Interviewer: The target is a FAS1-like dehydratase domain-containing protein from unclassified Chloroflexota.

Target sequence: MTTLAGLEKGYEFPAVSFDLSDQWVDAYVASVEDEVVAALDGEFVPPMAIAALAIRALLEHSSLPPGSLHAGQELAFAAPVRRGETLTVAARIASRGERAGWVLMGVELHVARDGVAVMTGRATLSFPVAEGAVA

Starting minibinder: MARETLRQRRDPDARRIDDAESFERHLIEIDKIVRRLLRARGRTPLEAIADAGGYEVRVDGDEVTVVIPEAAAQ

Modelled complex:
Amino acid sequence: MTTLAGLEKGYEFPAVSFDLSDQWVDAYVASVEDEVVAALDGEFVPPMAIAALAIRALLEHSSLPPGSLHAGQELAFAAPVRRGETLTVAARIASRGERAGWVLMGVELHVARDGVAVMTGRATLSFPVAEGAVA
Amino acid sequence: MARETLRQRRDPDARRIDDAESFERHLIEIDKIVRRLLRARGRTPLEAIADAGGYEVRVDGDEVTVVIPEAAAQ
Repeated sequence: MTTLAGLEKGYEFPAVSFDLSDQWVDAYVASVEDEVVAALDGEFVPPMAIAALAIRALLEHSSLPPGSLHAGQELAFAAPVRRGETLTVAARIASRGERAGWVLMGVELHVARDGVAVMTGRATLSFPVAEGAVA
Repeated sequence: MARETLRQRRDPDARRIDDAESFERHLIEIDKIVRRLLRARGRTPLEAIADAGGYEVRVDGDEVTVVIPEAAAQ
């Protein structure tokens, strides 16, 4: 497992396919804790669940450095997704910069169903270049 | 031309992410905000996709913004 701290601009994460089982979707809906919304979703997957899926896929092969912050997020939702569908998540390090002891990293996210995008996005993460050491 | 831009701030502590679970938990909190903002306009996220062809969520630090194209008035 590789920490995000070691990845450079242009790195492409391994693509991950994910089946949207009823069990998984029900667990997400329960976590939102909005009974009205849960009753209205029916056979459809909540769009933000797709963003959560993309983050899970990203962190399947990498780990967050200590002290990481979620500094920004861009998401665009273009198509509905039904329970039981299979999605493919792709991610890429789109930017990396260092300033004042912090790394600022942009991660592009692309989620597709049968090759057609259902969500695109970009997470902006920041984390310290180094933690204080204990000798 | 007319686009709805809705804003709400999230808890500043919700920016801290230690692992996949904490990151996912914070995305769920953003989802709650997004749903609240859309509901204030009488829409669900799925209706925004169906009626407006999609929508965007933007988070800048603590500010959560939802941008939807405005559908023709009904």

Designer: Every structure and binding outcome here comes from a prediction model, not from measurement.

Interviewer: How do the binder replacements D18->N and E56->K look for binding?

Designer: Unremarkable, with predicted binding about unchanged. Loop position 18 still grazes the target's L64, and strand position 56 rests against its A76 with either charge. The starting design remains the running best.

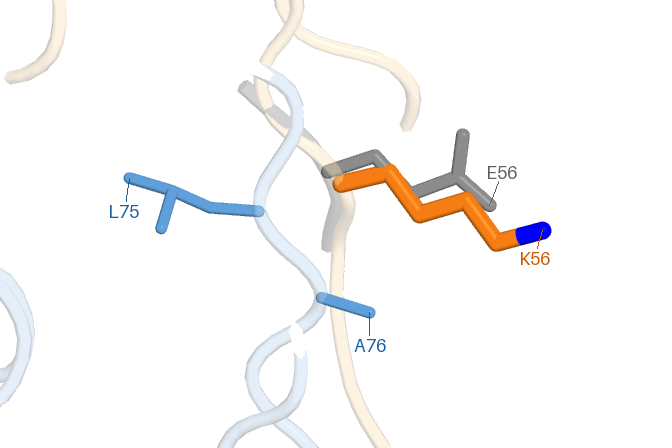
E56->K beside target L75 and A76, with the old side chain gray, the new one orange and target residues blue. Only one of the repeated predictions is pictured each time, with dashes for its possible hydrogen bonds; the discussion ignores those that don't recur across predictions.

Interviewer: If I28->W and R39->F were the only differences, would binding remain the same?

Designer: Yes, roughly, in the prediction. In the first helix, tryptophan covers the same target residues as isoleucine: Y28, S31 and V32. F39 gives up a salt bridge to target D34, which may therefore be dispensable.

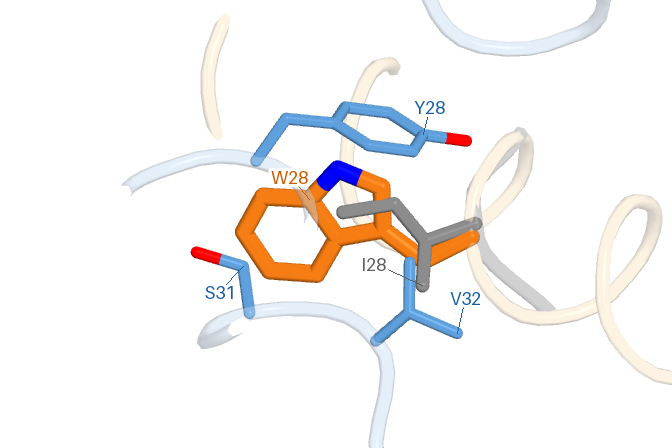
I28->W beside target Y28, S31 and V32.

Interviewer: After I28->L and E56->S, does binding go down?

Designer: No, it is predicted to stay level. Leucine occupies the same target patch, which seems to accept varied hydrophobic shapes. The short S56 only brushes target L75 and A76.

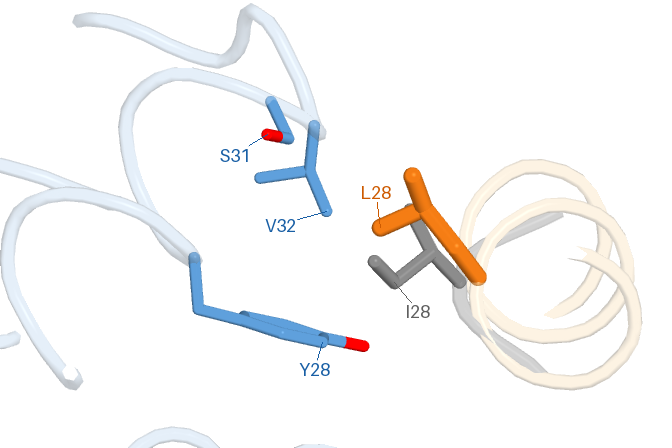
I28->L beside target Y28, S31 and V32.

Interviewer: Would swapping the running best for the E24->A, G53->P variant improve our hit?

Designer: No, it's computed as a lateral change. Alanine removes the first helix's salt bridge to target R56, while loop position 53 stays at the fringe of target F77 and A78.

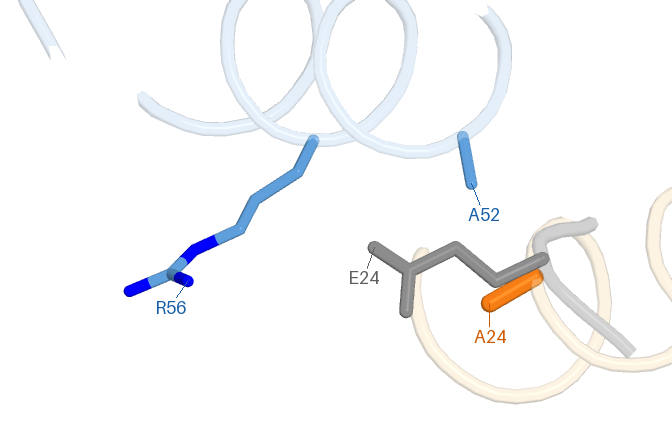
E24->A beside target A52 and R56.

Interviewer: Classify the effect of R10->M with R58->V: increased, decreased or unchanged binding?

Designer: Essentially unchanged, as modelled. Loop residue 10 loses its hydrogen bonds to target H70, but binder H26 forms one, perhaps compensating. Strand position 58 hardly reaches target Q73 either way.

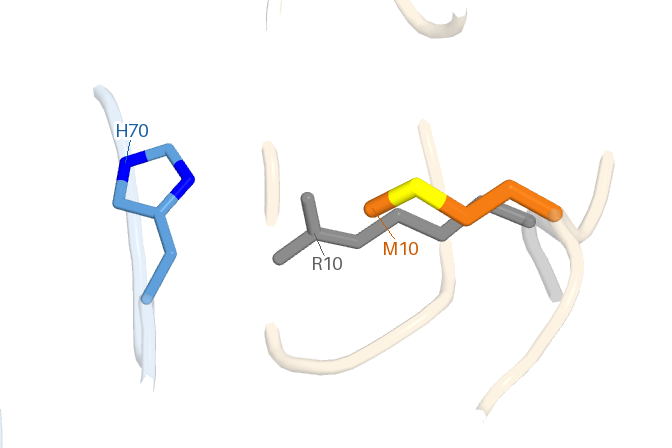
R10->M beside target H70.

Interviewer: How do I17->V and V59->A look?

Designer: Promising: predicted binding improves, and this becomes the running best. Loop residue V17 keeps the contacts with target L64, S68, L69 and H70. A59 stops packing against target Q73 but retains their backbone hydrogen bond. Binder R16 and A20 gain contacts, and H26 takes over from R10 at target H70. Smaller side chains may let the binder settle better, though neither replacement is tested alone.

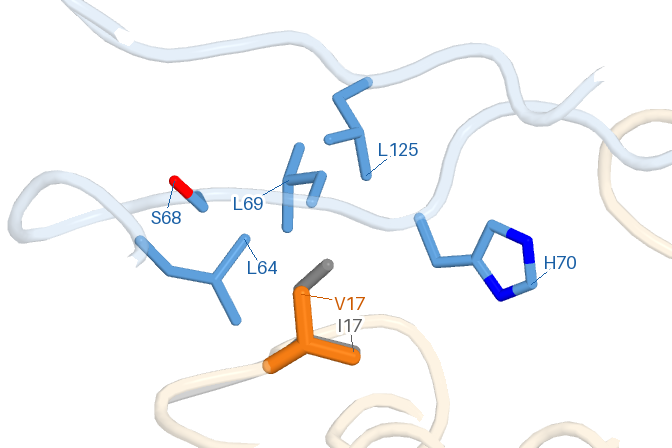
I17->V beside target L64, S68, L69 and H70.

Interviewer: With only L27->M and A59->I added, would binding remain the same?

Designer: No, it is expected to decrease. In the first helix, methionine keeps target A51 and A52 but loses leucine's contacts with H70 and Q73. I59 packs against Q73 instead, so either lost helix contacts or strand bulk could be responsible.

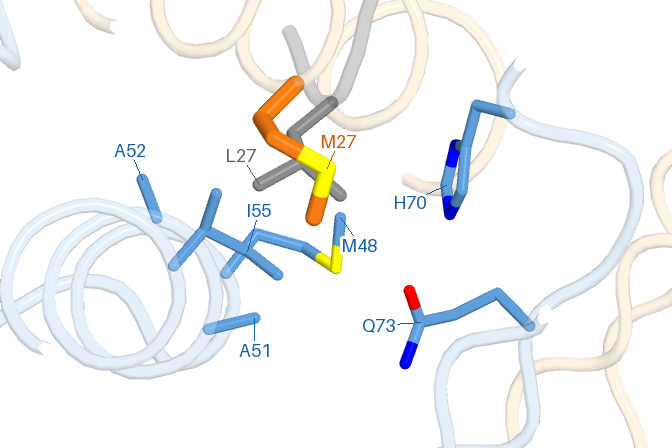
L27->M beside target A51, A52, H70 and Q73.

Interviewer: Does binding drop after K32->L and E56->Y?

Designer: No, it holds level in the model. L32 keeps the helix's contact with target V32 and adds E35. Y56 lies against target A76 as glutamate does, again suggesting a permissive position.

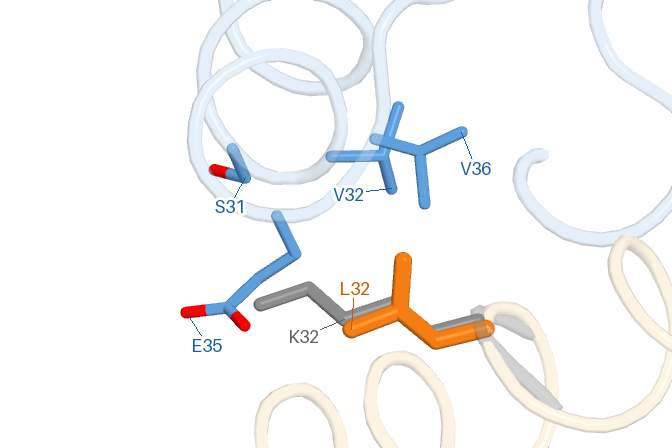
K32->L beside target V32 and E35.

Interviewer: Would switching to R15->V and A59->V be an improvement?

Designer: No, a predicted setback. Loop residue V15 keeps its backbone bond to target H70 and adds packing against L69. V59 touches target Q73 again, while binder L27 loses Q73 and H70. That hints at crowding, but R15->V may also contribute.

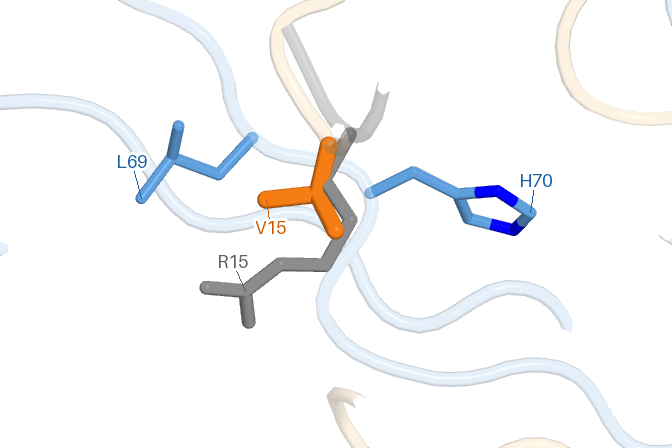
R15->V beside target L69 and H70.

Interviewer: How would you classify binding with R15->V and F23->Q?

Designer: Decreased, by prediction. V15 behaves as before. In the first helix, F23 lies against the target's hydrophobic I55, L64 and L125, plus H70. Glutamine hydrogen-bonds to H70 and reaches L59 but loses L64 and L125, plausibly a poor trade on a greasy surface.

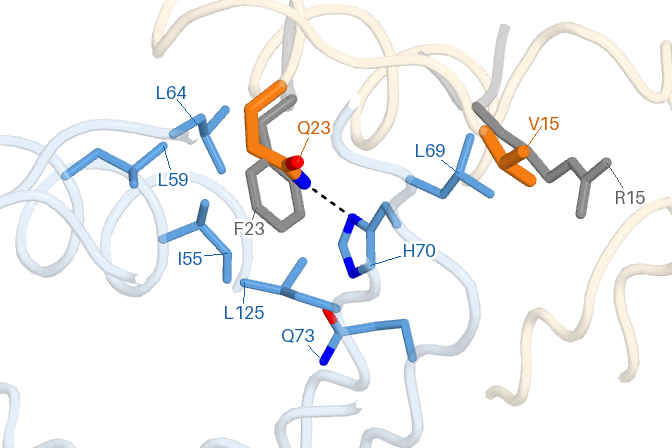
F23->Q and R15->V beside target I55, L64, L69, H70 and L125.

Interviewer: What is the outlook for E24->Q with K32->Q?

Designer: Unremarkable; computed binding is about the same. Q24 replaces the salt bridge to target R56 with a hydrogen bond and touches W24. Q32 largely lets go of target V32. Neither binder charge appears essential.

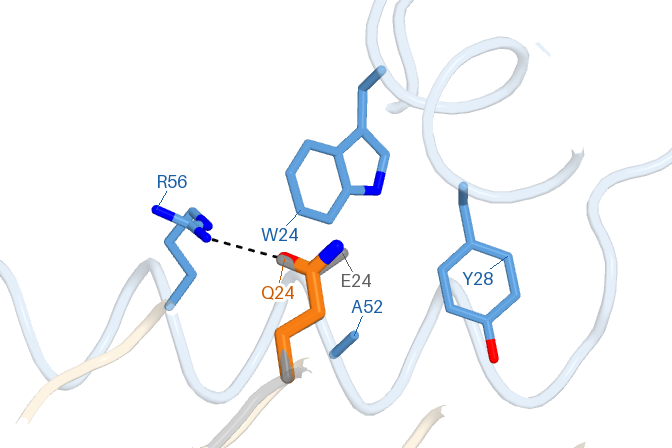
E24->Q beside target W24, A52 and R56.

Interviewer: If only L46->W and D60->E differed, would binding hold?

Designer: No, the model has it falling. In the second helix, leucine touches target F44 and P47, whereas tryptophan keeps only F44 and may be too bulky. Strand position 60 stays marginal to target A71.

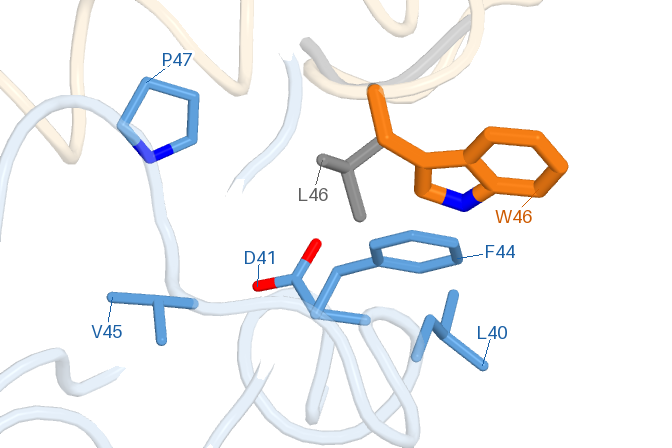
L46->W beside target F44 and P47.

Interviewer: Does binding go down after D18->E and G54->I?

Designer: Yes, it is predicted to. These loop positions only skim target L64 and F77, respectively, before and after, so their contacts don't explain it. Glycine may allow a backbone shape that isoleucine resists.

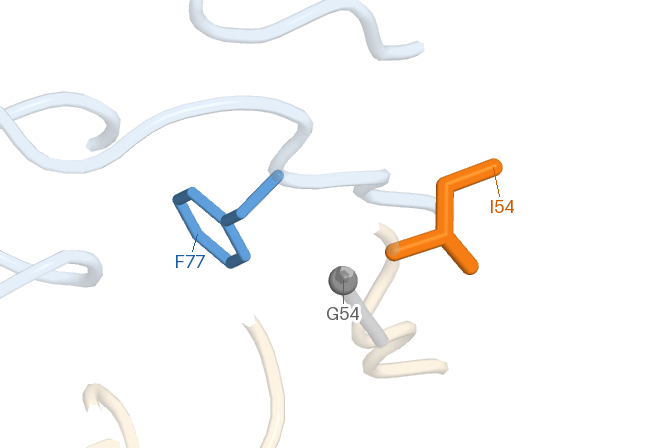
G54->I beside target F77.

Interviewer: Would R15->V with H26->D improve on the running best?

Designer: No, it's a modelled setback. In the first helix, aspartate keeps the hydrogen bond to target H70 but loses histidine's packing against it. V15 keeps its backbone bond, while neighboring R16 loses target L69. Every variant containing R15->V fares worse, making it suspect, though it never appears alone.

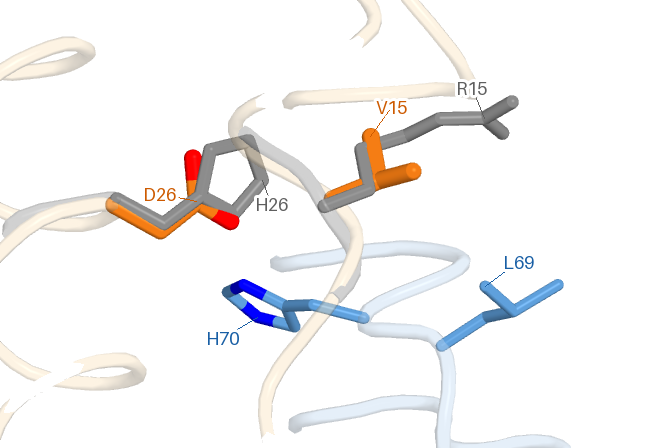
R15->V and H26->D beside target L69 and H70.

Interviewer: Classify the effect of D31->E with Y55->D.

Designer: Sharply decreased predicted binding. E31 preserves the helix's contacts with target Y28, V32 and M48, adding a hydrogen bond to M48's backbone. D55 keeps the strand's backbone bond to target F77 but loses tyrosine's packing against P47 and F77. Putting a charge on that hydrophobic patch is the likelier cause.

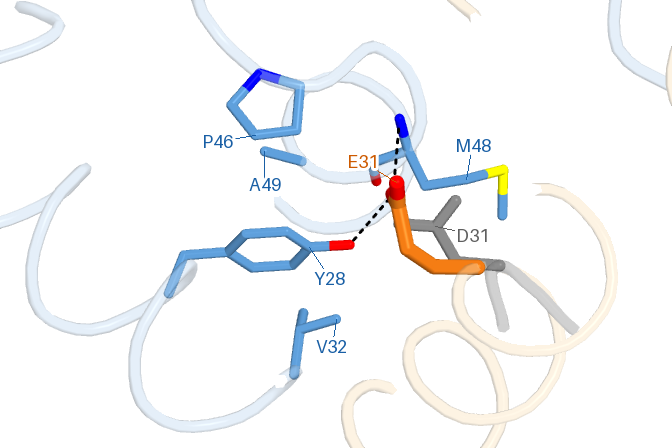
D31->E beside target Y28, V32 and M48.

Interviewer: How do R35->V and L46->A look?

Designer: Unremarkable, with little predicted change. Position 35 in the first helix remains peripheral, and A46 loses target F44 and P47. So lost packing alone probably doesn't explain the L46->W variant's setback.

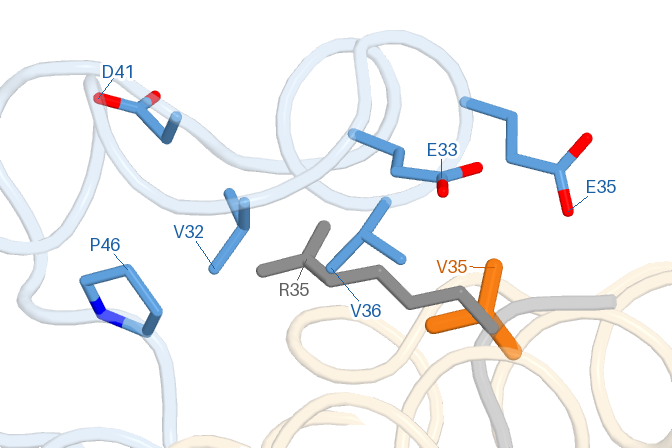
R35->V beside target V32, E35 and V36.

Interviewer: Would binding stay the same with just R35->W and R58->A?

Designer: No, it is computed to decrease. Tryptophan gains packing against target V36, V37 and L40, while position 58 still only grazes target Q73 and E74. The contacts don't account for the decline.

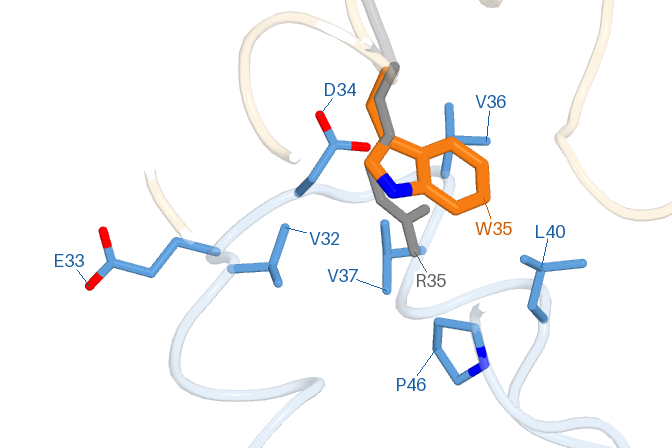
R35->W beside target V36, V37 and L40.

Interviewer: Does binding fall after A52->H and D60->H?

Designer: No, predicted binding rises instead, and both are carried forward. In the second helix, position 52 has no lasting target contact either way. D60 only skims target A71, whereas histidine packs against and hydrogen-bonds to E74. Replacing an acid near that glutamate plausibly helps, though H52 could contribute indirectly.

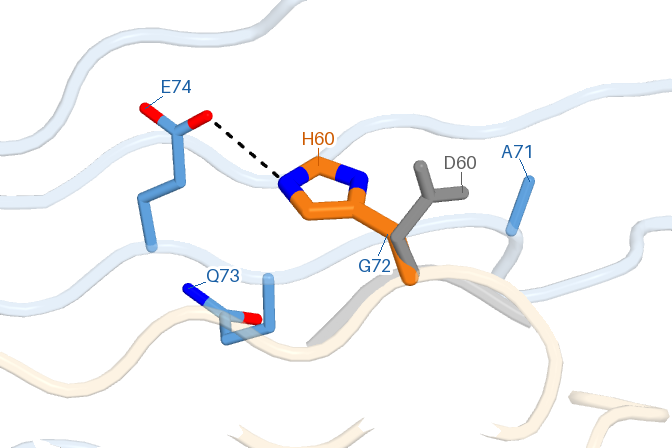
D60->H beside target A71, G72, Q73 and E74.

Interviewer: Which design is best overall?

Designer: The one combining I17->V, V59->A, A52->H and D60->H. It is predicted to bind far better than the start, with a confidently modelled interface.

Final sequence: MARETLRQRRDPDARRVDDAESFERHLIEIDKIVRRLLRARGRTPLEAIADHGGYEVRAHGDEVTVVIPEAAAQ

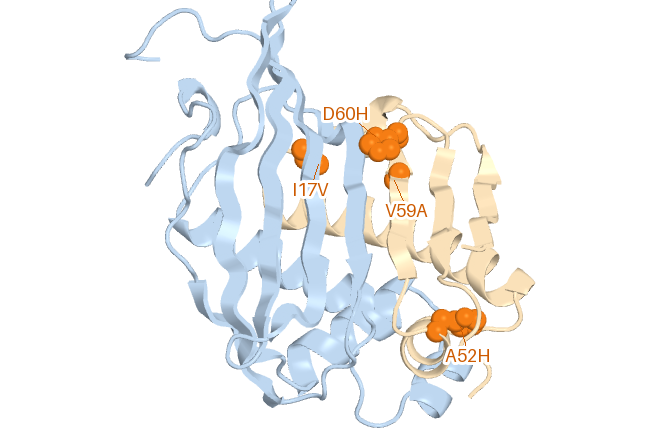
The final complex, with the target pale blue, the binder pale orange and side chains differing from the start as orange spheres.

Interviewer: What does this target want from a binder?

Designer: The predictions favor backbone pairing supported by well-fitted hydrophobic side chains. Binder residues 55, 57 and 59 pair with target F77, L75 and Q73, while 15 and 17 bond to target H70 and S68. Around these, the favored binder has an aromatic Y55 over the target's P47 and F77, hydrophobic F23 and L27 along the first helix, compact V17 and A59, and histidines at 26 and 60 facing target H70 and E74.

Binder positions 24, 32 and 56 look tolerant, and 28 accepts several hydrophobic residues. The predictions argue against polar replacements at 23 or 55, larger residues at 54 or 59, tryptophan at 35 or 46, and valine at 15, although each caution rests on paired replacements.